The target was a bacterial nucleotidyl transferase of the AbiEii/AbiGii toxin family.

Target sequence: MQSQKEVSFFKLIRELNRAKVRYLIIGRRAVILYGGPVLTVDIDLWIHPEDKRRVLSLLLDRLGLEISHPPDTKKPIISGFSGSRKFDLFFQRSVKNIENEKIEFEDCYKNSILKEDPREDISFRIPSIDDLIRLKKIRKPNVKDEQDIAYLLKAKRLFGKPKTR

Starting nanobody sequence: QVQLQESGGGSVQAGGSLTLSCAASGYDFSDFTMGWFRQAPGKENEGVAAISTRGRSTTYADSVKGRFTISRDNAKDTVYLRMNSLKPEDTAIYYCASGDFPSLLPGYFQYWGQGTQVTVSS

Backbone model:
């Protein structure tokens, strides 16, 4: 009867918020949320490792989505699927960038910004501009990463909170 | 399977009006932002109008402000584009699209209709 469910970005985030999951929207979607003129359909979430089982159960049981591995997997990076859409979920407690800097989830979460959109009745948790730039350097930046970093530096100079377009 | 089907296109004289409709199926329409885009021969795909999931926020291209109105009916899974004071430069194939943000940038939209032709004669 049912085809694979389509779950919107808004519904996914609302469910994470309702479940009080500790998450950060990262990647190019976070740049969009800072008003960046970039394009992506990708959704990348960094989730507290202690919330991993709860999030995977939410995706499977409440949202009816597929995941790339069983919910008891020890893997720190898991994909979720909604129709043709892929969600990348990162459960590492910390990551290192190419400058050997250790970036802790808890520090990024403490410094994070809760961006509210009353027009959609939703809030998004995103890293600070500084932390997002540090996260963009987990690998050697490509041209798109450099463009994103340049935008974020400009947004930081103009004010602390970029407007949503 | 997600499907978006436009209708309501056609030929009209300059100064006339048309209303386009886009029926959605295969997903929960009320959870998605909707937009209208157009492409004239030899030109880039251009964002025309976009509307938030609940209709509380709308965005328009400068070229259509005051003449075009986007609206949605979440009970009927349908988005509309009412086009008034049509000009020959509005001639294009019009596409509805479904996505994550009420934006005029096509990269925010993952599902697209097949398009409906609007022709405005002088």
């Amino acid at each position: 009867m049912q085809s694979q469910k389509e779950v919107s970005f808004f519904k996914l985030i609302r469910e994470l918020n309702r479940a009080k999951v500790r998450y950060l929207i990262i990647g190019r979607r976070a740049v969009i949320l800072y008003g960046g003129p970039v394009l992506t359909v990708d959704i990348d979430l960094w989730i507290h490792p202690e919330d991993k089982r709860r999030v995977l159960s939410l995706l499977l049981d409440r949202l009816g989505l597929e995941i790339s591995h069983p919910p008891d997997t020890k893997k720190p990076i898991i994909s979720g699927f909604s129709g043709s859409r892929k969600f990348d979920l990162f459960f590492q407690r910390s990551v290192k960038n190419i400058e050997n800097e250790k970036i802790e989830f808890e520090d990024c979460y403490k410094n994070s910004i809760l961006k509210e959109d009353p027009r959609e009745d939703i809030s998004f948790r995103i890293p600070s501009i500084d932390d997002l730039i540090r996260l963009k350097k987990i690998r050697k930046p490509n041209v798109k990463d450099e463009q994103d970093i340049a935008y974020l530096l400009k947004a930081k100079r103009l004010f602390g909170k970029p407007k949503t377009r | 399977q997600v499907q978006l089907q436009e209708s309501g296109g056609g030929s009209v004289q300059a100064g006339g009006s048309l209303t386009l409709s886009c029926a959605a199926s295969g997903y929960d329409f009320s959870d998605f932002t909707m937009g209208w885009f157009r492409q004239a021969p030899g030109k880039e795909n251009e964002g025309v109008a976009a509307i938030s999931t609940r209709g509380r926020s709308t965005t328009y291209a400068d070229s259509v402000k005051g003449r075009f109105t986007i609206s949605r009916d979440n009970a009927k899974d349908t988005v509309y584009l009412r086009m008034n004071s049509l000009k020959p430069e509005d001639t294009a194939i019009y596409y509805c699209a479904s996505g994550d943000f009420p934006s005029l940038l096509p990269g925010y939209f993952q599902y697209w209709g097949q398009g409906t032709q609007v022709t405005v004669s002088s």

All structures and outcomes described here were predicted by a model, and none was measured in an experiment.

The first design carried D31W, which replaced an acidic residue in CDR1 with a large aromatic one. The starting nanobody, which served as the initial working design, could not be placed reliably on the target, so D31 had no assignable contacts. The mutant performed about the same in silico. Its placement was also uncertain, and the mutation was not kept.

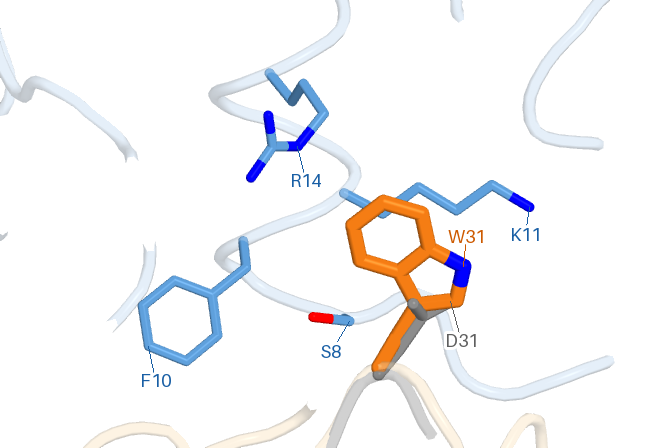
The D31W site, with the old side chain in gray, the new one in orange and target residues S8, F10, K11 and R14 in blue. These views use one predicted model apiece and draw its polar contacts as dashes; the description keeps to bonds found in a majority of the models.

L105F/Y108T added an aromatic ring at one CDR3 position and removed one at another, where neither original residue had a defined partner. Predicted binding was essentially unchanged. No dependable binding mode emerged, and the starting sequence remained the working design.

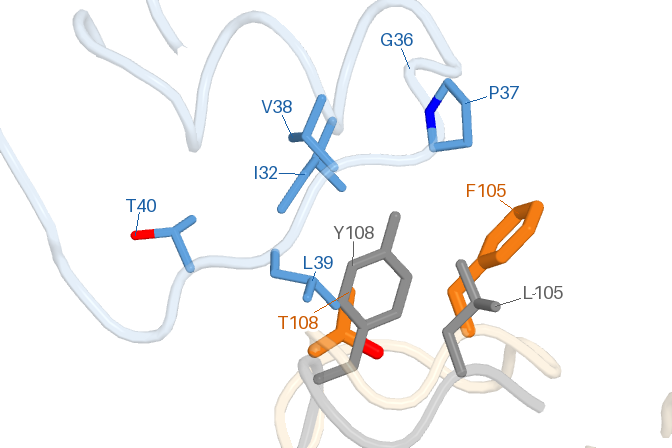
L105F/Y108T, shown with target residues I32 and G36 through T40.

In CDR2, R54S exchanged a long, positively charged side chain, whose contacts were undetermined, for a small hydroxyl. This design ranked about level with the working design in silico. It too lacked a trustworthy position on the target, and R54 stayed.

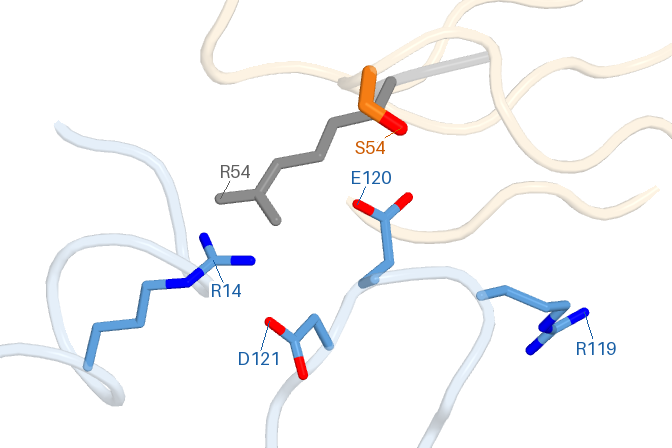
R54S, shown with target residues R14, R119, E120 and D121.

G107R put a bulky, charged residue in place of a CDR3 glycine with no established contacts. The design was predicted to bind more weakly than the working design. Losing glycine may have restricted the shapes open to the loop, but the modelled complex was too uncertain to support a specific explanation.

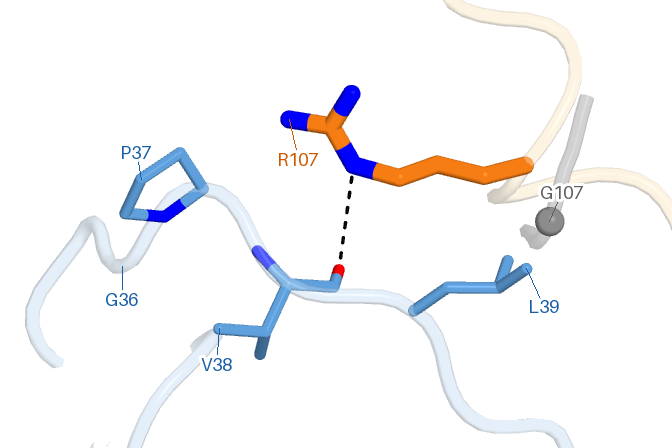
G107R and target residues G36, P37, V38 and L39.

D100L replaced a CDR3 aspartate, also without known partners, with a hydrophobic side chain of similar shape. It underperformed in silico and was dropped. The leucine could not be assigned contacts either, so a need for negative charge at this position was only a possibility.

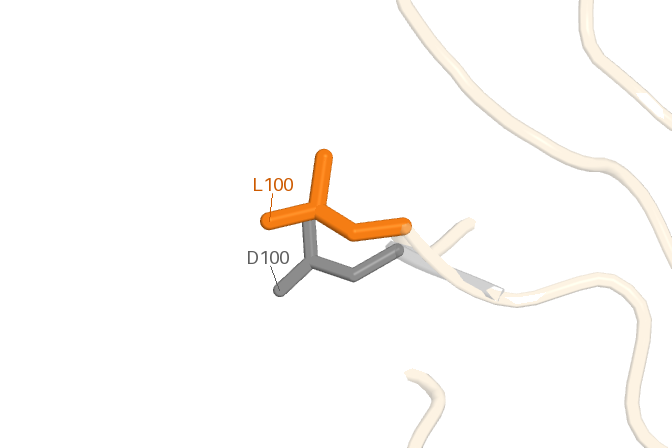
D100L, with the old binder laid onto the new pose and no target residue near enough to draw.

R56E reversed the charge of a CDR2 residue whose surroundings in the complex were unresolved. Weaker binding was predicted, and the arginine was retained. The mutant did not settle into a credible pose, which left no contacts to account for the decline.

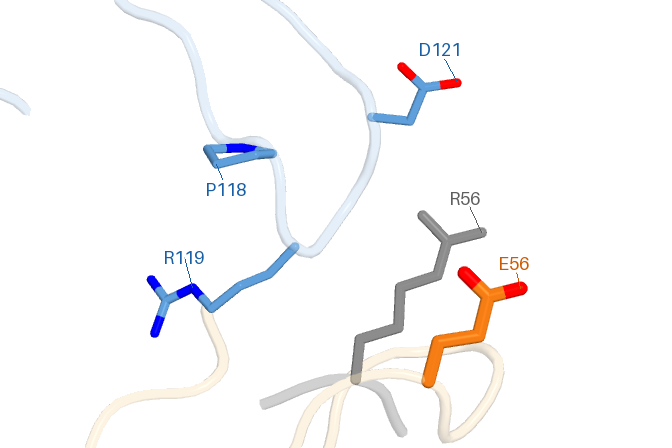
R56E alongside target residues P118, R119 and D121.

R54T returned to the CDR2 arginine at position 54, still without an identified partner, and introduced a short, branched, polar residue. This design underperformed the working design in silico. Its orientation on the target was unreliable, and the difference from serine at the same position went unexplained.

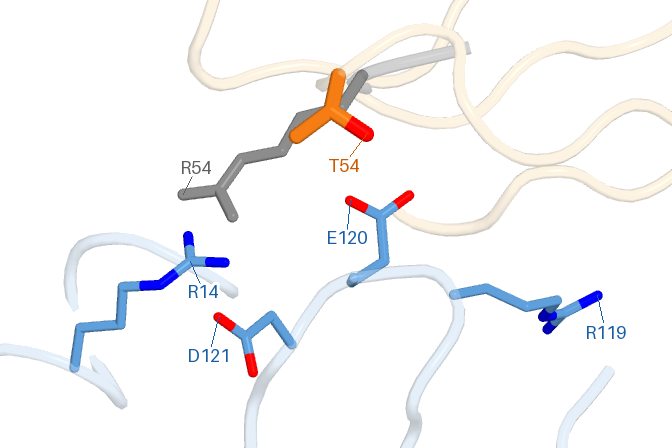
R54T, shown with target residues R14, R119, E120 and D121.

T33I/P102F made a CDR1 position more hydrophobic and replaced a CDR3 proline with an aromatic residue. Neither old residue had contacts that could be trusted. The design was predicted to bind far more tightly and became the working design. The nanobody now adopted a well-defined pose, with I33 resting against target F10 and F102 against target R119. Isoleucine plausibly offered the phenyl ring a better nonpolar surface than threonine had, while an aromatic ring can lie favorably along an arginine side chain. Because the mutations arrived together, this comparison could not divide the credit between them.

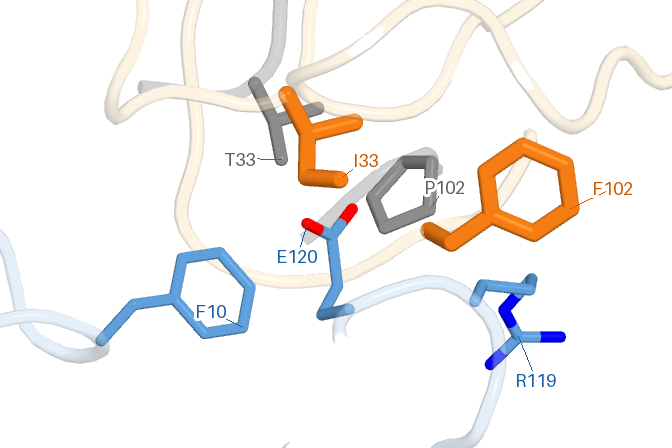
T33I/P102F with target residues F10, R119 and E120.

F32Y/I33T placed hydroxyl groups at adjacent CDR1 positions, where F32 had been in contact with target S8 and I33 with target F10. The pair underperformed the new working design in silico and was not adopted. Y32 kept the S8 contact and formed a hydrogen bond to target E6, while T33 bonded to target E120 instead of packing against F10. Elsewhere, binder Y111 gained a hydrogen bond to target S84, but binder V2 and Q110 lost their contacts with target E6 and V41, respectively. The added polar interactions apparently did not make up for the lost packing.

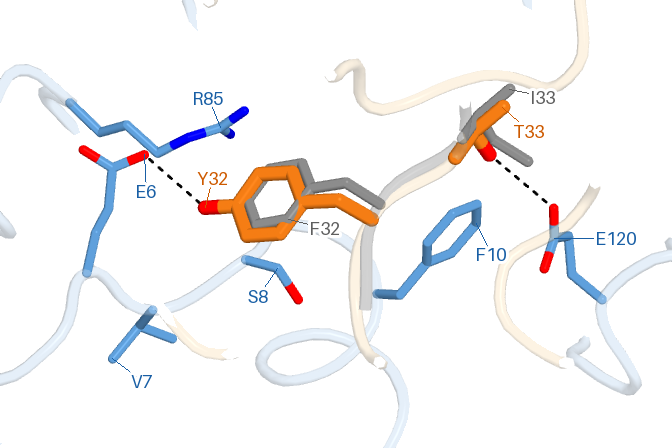
F32Y/I33T with target residues including E6, S8, F10 and E120.

Y108W enlarged a CDR3 aromatic residue that had leaned on target I32 and hydrogen-bonded to the backbone of target G36. The prediction was for weaker binding, so tyrosine stayed. W108 still reached I32, but its hydrogen bond went to the backbone of target V38, and binder F101 lost its packing against target F9. The larger ring may have shifted the loop enough to disturb that aromatic contact.

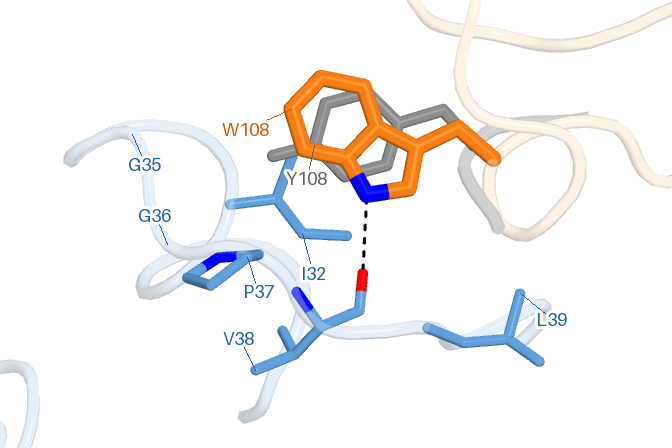
Y108W with target residues I32 and G35 through L39.

Q110E introduced a negative charge, with little change in size, at a CDR3 position that had been in contact with target V41. The design outperformed the working design in silico and replaced it, adding Q110E to T33I/P102F. E110 formed salt bridges with target R29 and R85. The gain most likely came from charge complementarity, since a carboxylate can pair with these arginines more strongly than a neutral amide can.

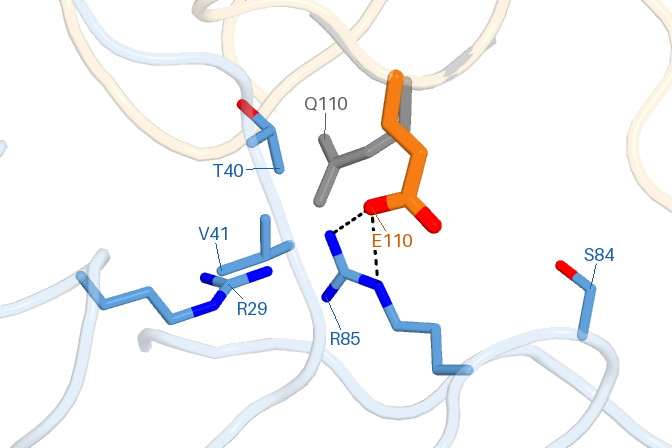
Q110E with target residues R29, T40, V41, S84 and R85.

At the neighboring CDR3 position, Y111R replaced a tyrosine that had lain against target E6 and formed hydrogen bonds to both E6 and target R85. This design was predicted to bind more weakly and was set aside. R111 made a salt bridge with E6 and a hydrogen bond to target S84, but the tyrosine's packing and its bond to R85 disappeared, as did the contact between binder Y27 and E6. The new ion pair was probably worth less than the aromatic packing it displaced, and a positive charge near R85 may have added a penalty.

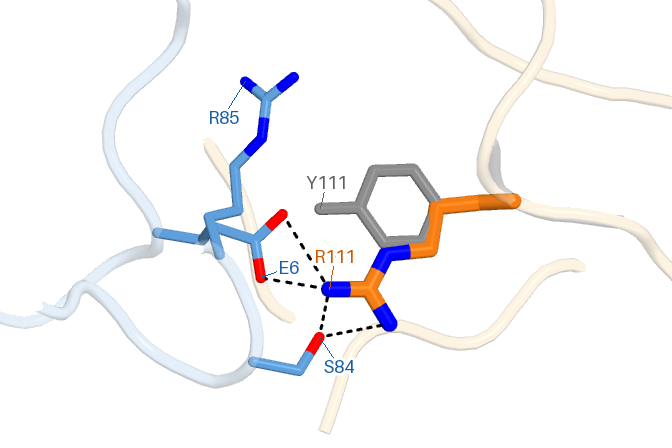
Y111R alongside target residues E6, S84 and R85.

I33W/T53N altered CDR1 and CDR2 together. Both old residues had touched target F10, and T53 had also packed against target E120 and hydrogen-bonded to it through both backbone and side chain. The design underperformed by a wide margin in silico and was discarded. The nanobody could no longer be positioned with confidence, so no new contacts could be read. Tryptophan may have been too large for the space beside F10, or asparagine may have failed to reproduce the threonine's fit, but the two effects were not separated.

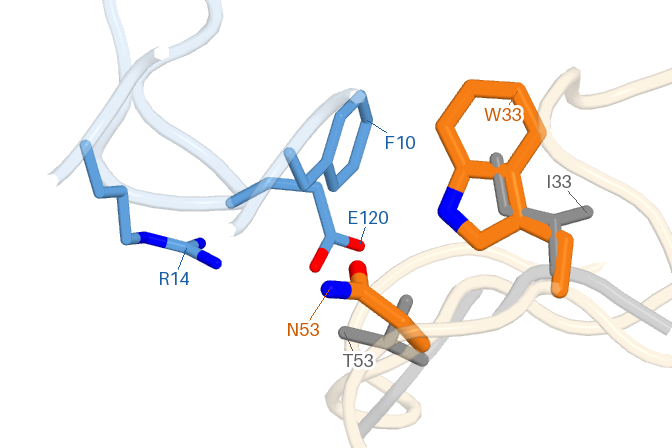
I33W/T53N with target residues F10, R14 and E120.

I33T/R54K combined a smaller, more polar residue opposite target F10 with a charge-preserving exchange in CDR2. There, R54 had formed a salt bridge with target D121 while lying close to the similarly charged target R14. Binding was predicted to be weaker, and neither mutation was kept. T33 only grazed target F10 and E120, and K54 made marginal contact with E120 and no bridge to D121. Binder D100 gained a hydrogen bond to the backbone of target F9, whereas binder D31 lost its packing with target S8. Either mutation could have contributed, and conserving the charge had not conserved the salt bridge.

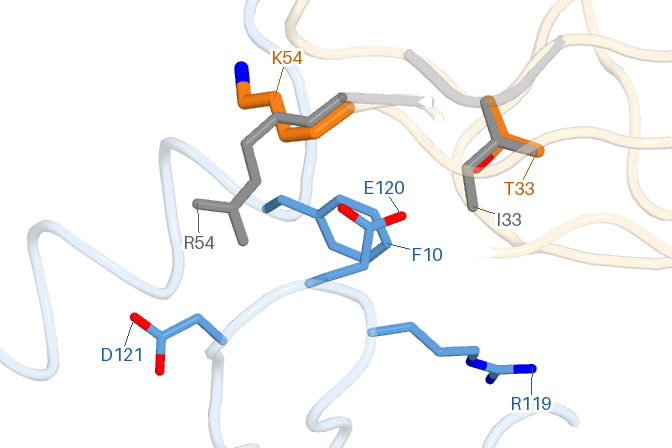
I33T/R54K with target residues F10, R119, E120 and D121.

I33T was then made alone, restoring the starting residue at the CDR1 position where isoleucine sat against target F10. The design was predicted to bind far more weakly than the working design, which kept I33. The threonine hardly engaged target F10 or E120. This isolated the contribution of the isoleucine and suggested that nonpolar contact with F10 was a major support for the interface. The contacts did not clearly explain why the single mutation cost more than either double mutation containing it.

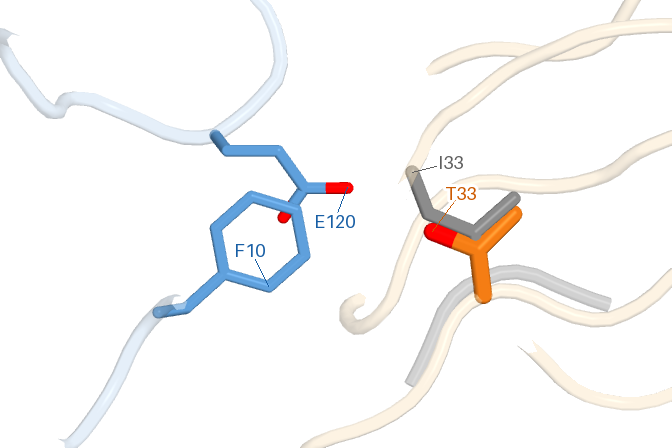
I33T, shown with target residues F10 and E120.

Y27L substituted a smaller aliphatic residue for a CDR1 tyrosine that had rested on target E6. It underperformed in silico, and the working design was unchanged. L27 made only glancing contact with target K5 and E6, although binder G26 gained a backbone-to-backbone hydrogen bond with E6. Leucine probably lacked the reach and flat surface with which the ring had covered that residue.

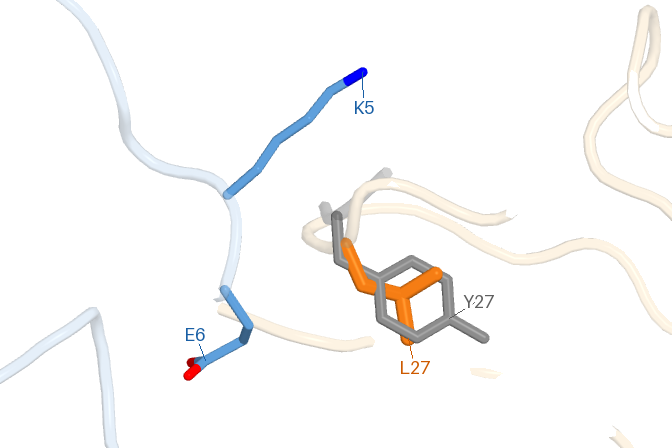
Y27L alongside target residues K5 and E6.

Y108Q put a flexible amide in place of the CDR3 tyrosine that had contacted target I32 and bonded to the backbone of target G36. Tighter binding was predicted, and the mutation was carried into the working design. Q108 preserved the packing against I32 and hydrogen-bonded to the backbones of both G36 and target V38. Tyrosine had bonded only to the former and tryptophan only to the latter, so this site appeared to reward a slender side chain able to satisfy both backbone partners more than it rewarded aromatic bulk.

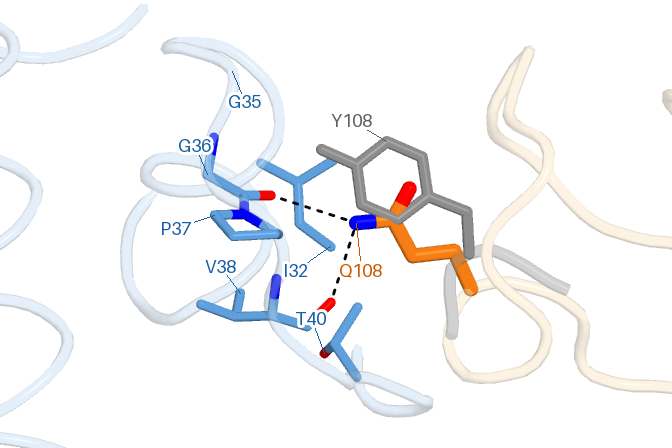
Y108Q with target residues including I32, G36, P37 and V38.

The best design overall was T33I/P102F/Y108Q/Q110E. It far outperformed the starting nanobody in silico, and its interface was predicted with confidence.

Final nanobody sequence: QVQLQESGGGSVQAGGSLTLSCAASGYDFSDFIMGWFRQAPGKENEGVAAISTRGRSTTYADSVKGRFTISRDNAKDTVYLRMNSLKPEDTAIYYCASGDFFSLLPGQFEYWGQGTQVTVSS

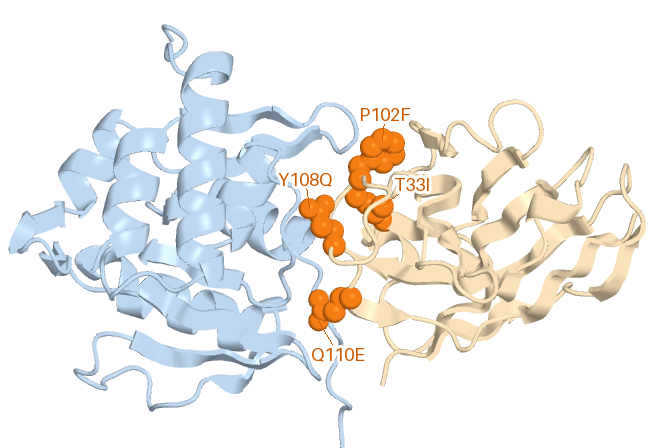
The whole final complex, with the target in pale blue, the binder in pale orange and the side chains of T33I/P102F/Y108Q/Q110E as orange spheres.

Taken together, the predictions favored a binder that covered target F9 and F10 with well-fitted nonpolar groups. The clearest preference was for a medium-sized hydrophobic residue at binder position 33, where isoleucine shared F10 with binder T53. In CDR3, F101 lay against target F9, R29 and I32, and F102 against target R119, although the contribution of F102 was never tested alone. At binder position 108, the preferred residue was glutamine, which reached the backbone of target G36 and V38 without giving up I32. Around target E6, the tyrosines at binder positions 27 and 111 fared better than leucine and arginine, respectively.

The predictions also favored opposite charges in two regions. Acidic residues at binder positions 100 and 110 suited the basic patch on the target: in the final model, D100 formed salt bridges with R29 and R85, while E110 retained its bridge to R85. Binder R54 and R56 both paired with target D121. These contacts offered a plausible explanation in hindsight for D100L and R56E, although the case for R54 was less firm, since serine had made little difference there before a pose was established. The changes to avoid, on these predictions, were threonine at position 33, the I33W/T53N combination, arginine at 107, tryptophan at 108, and the removal or reversal of charge at 100 and 56. New hydrogen bonds or salt bridges generally did not improve predicted binding when they came at the expense of packing around target F10 or E6.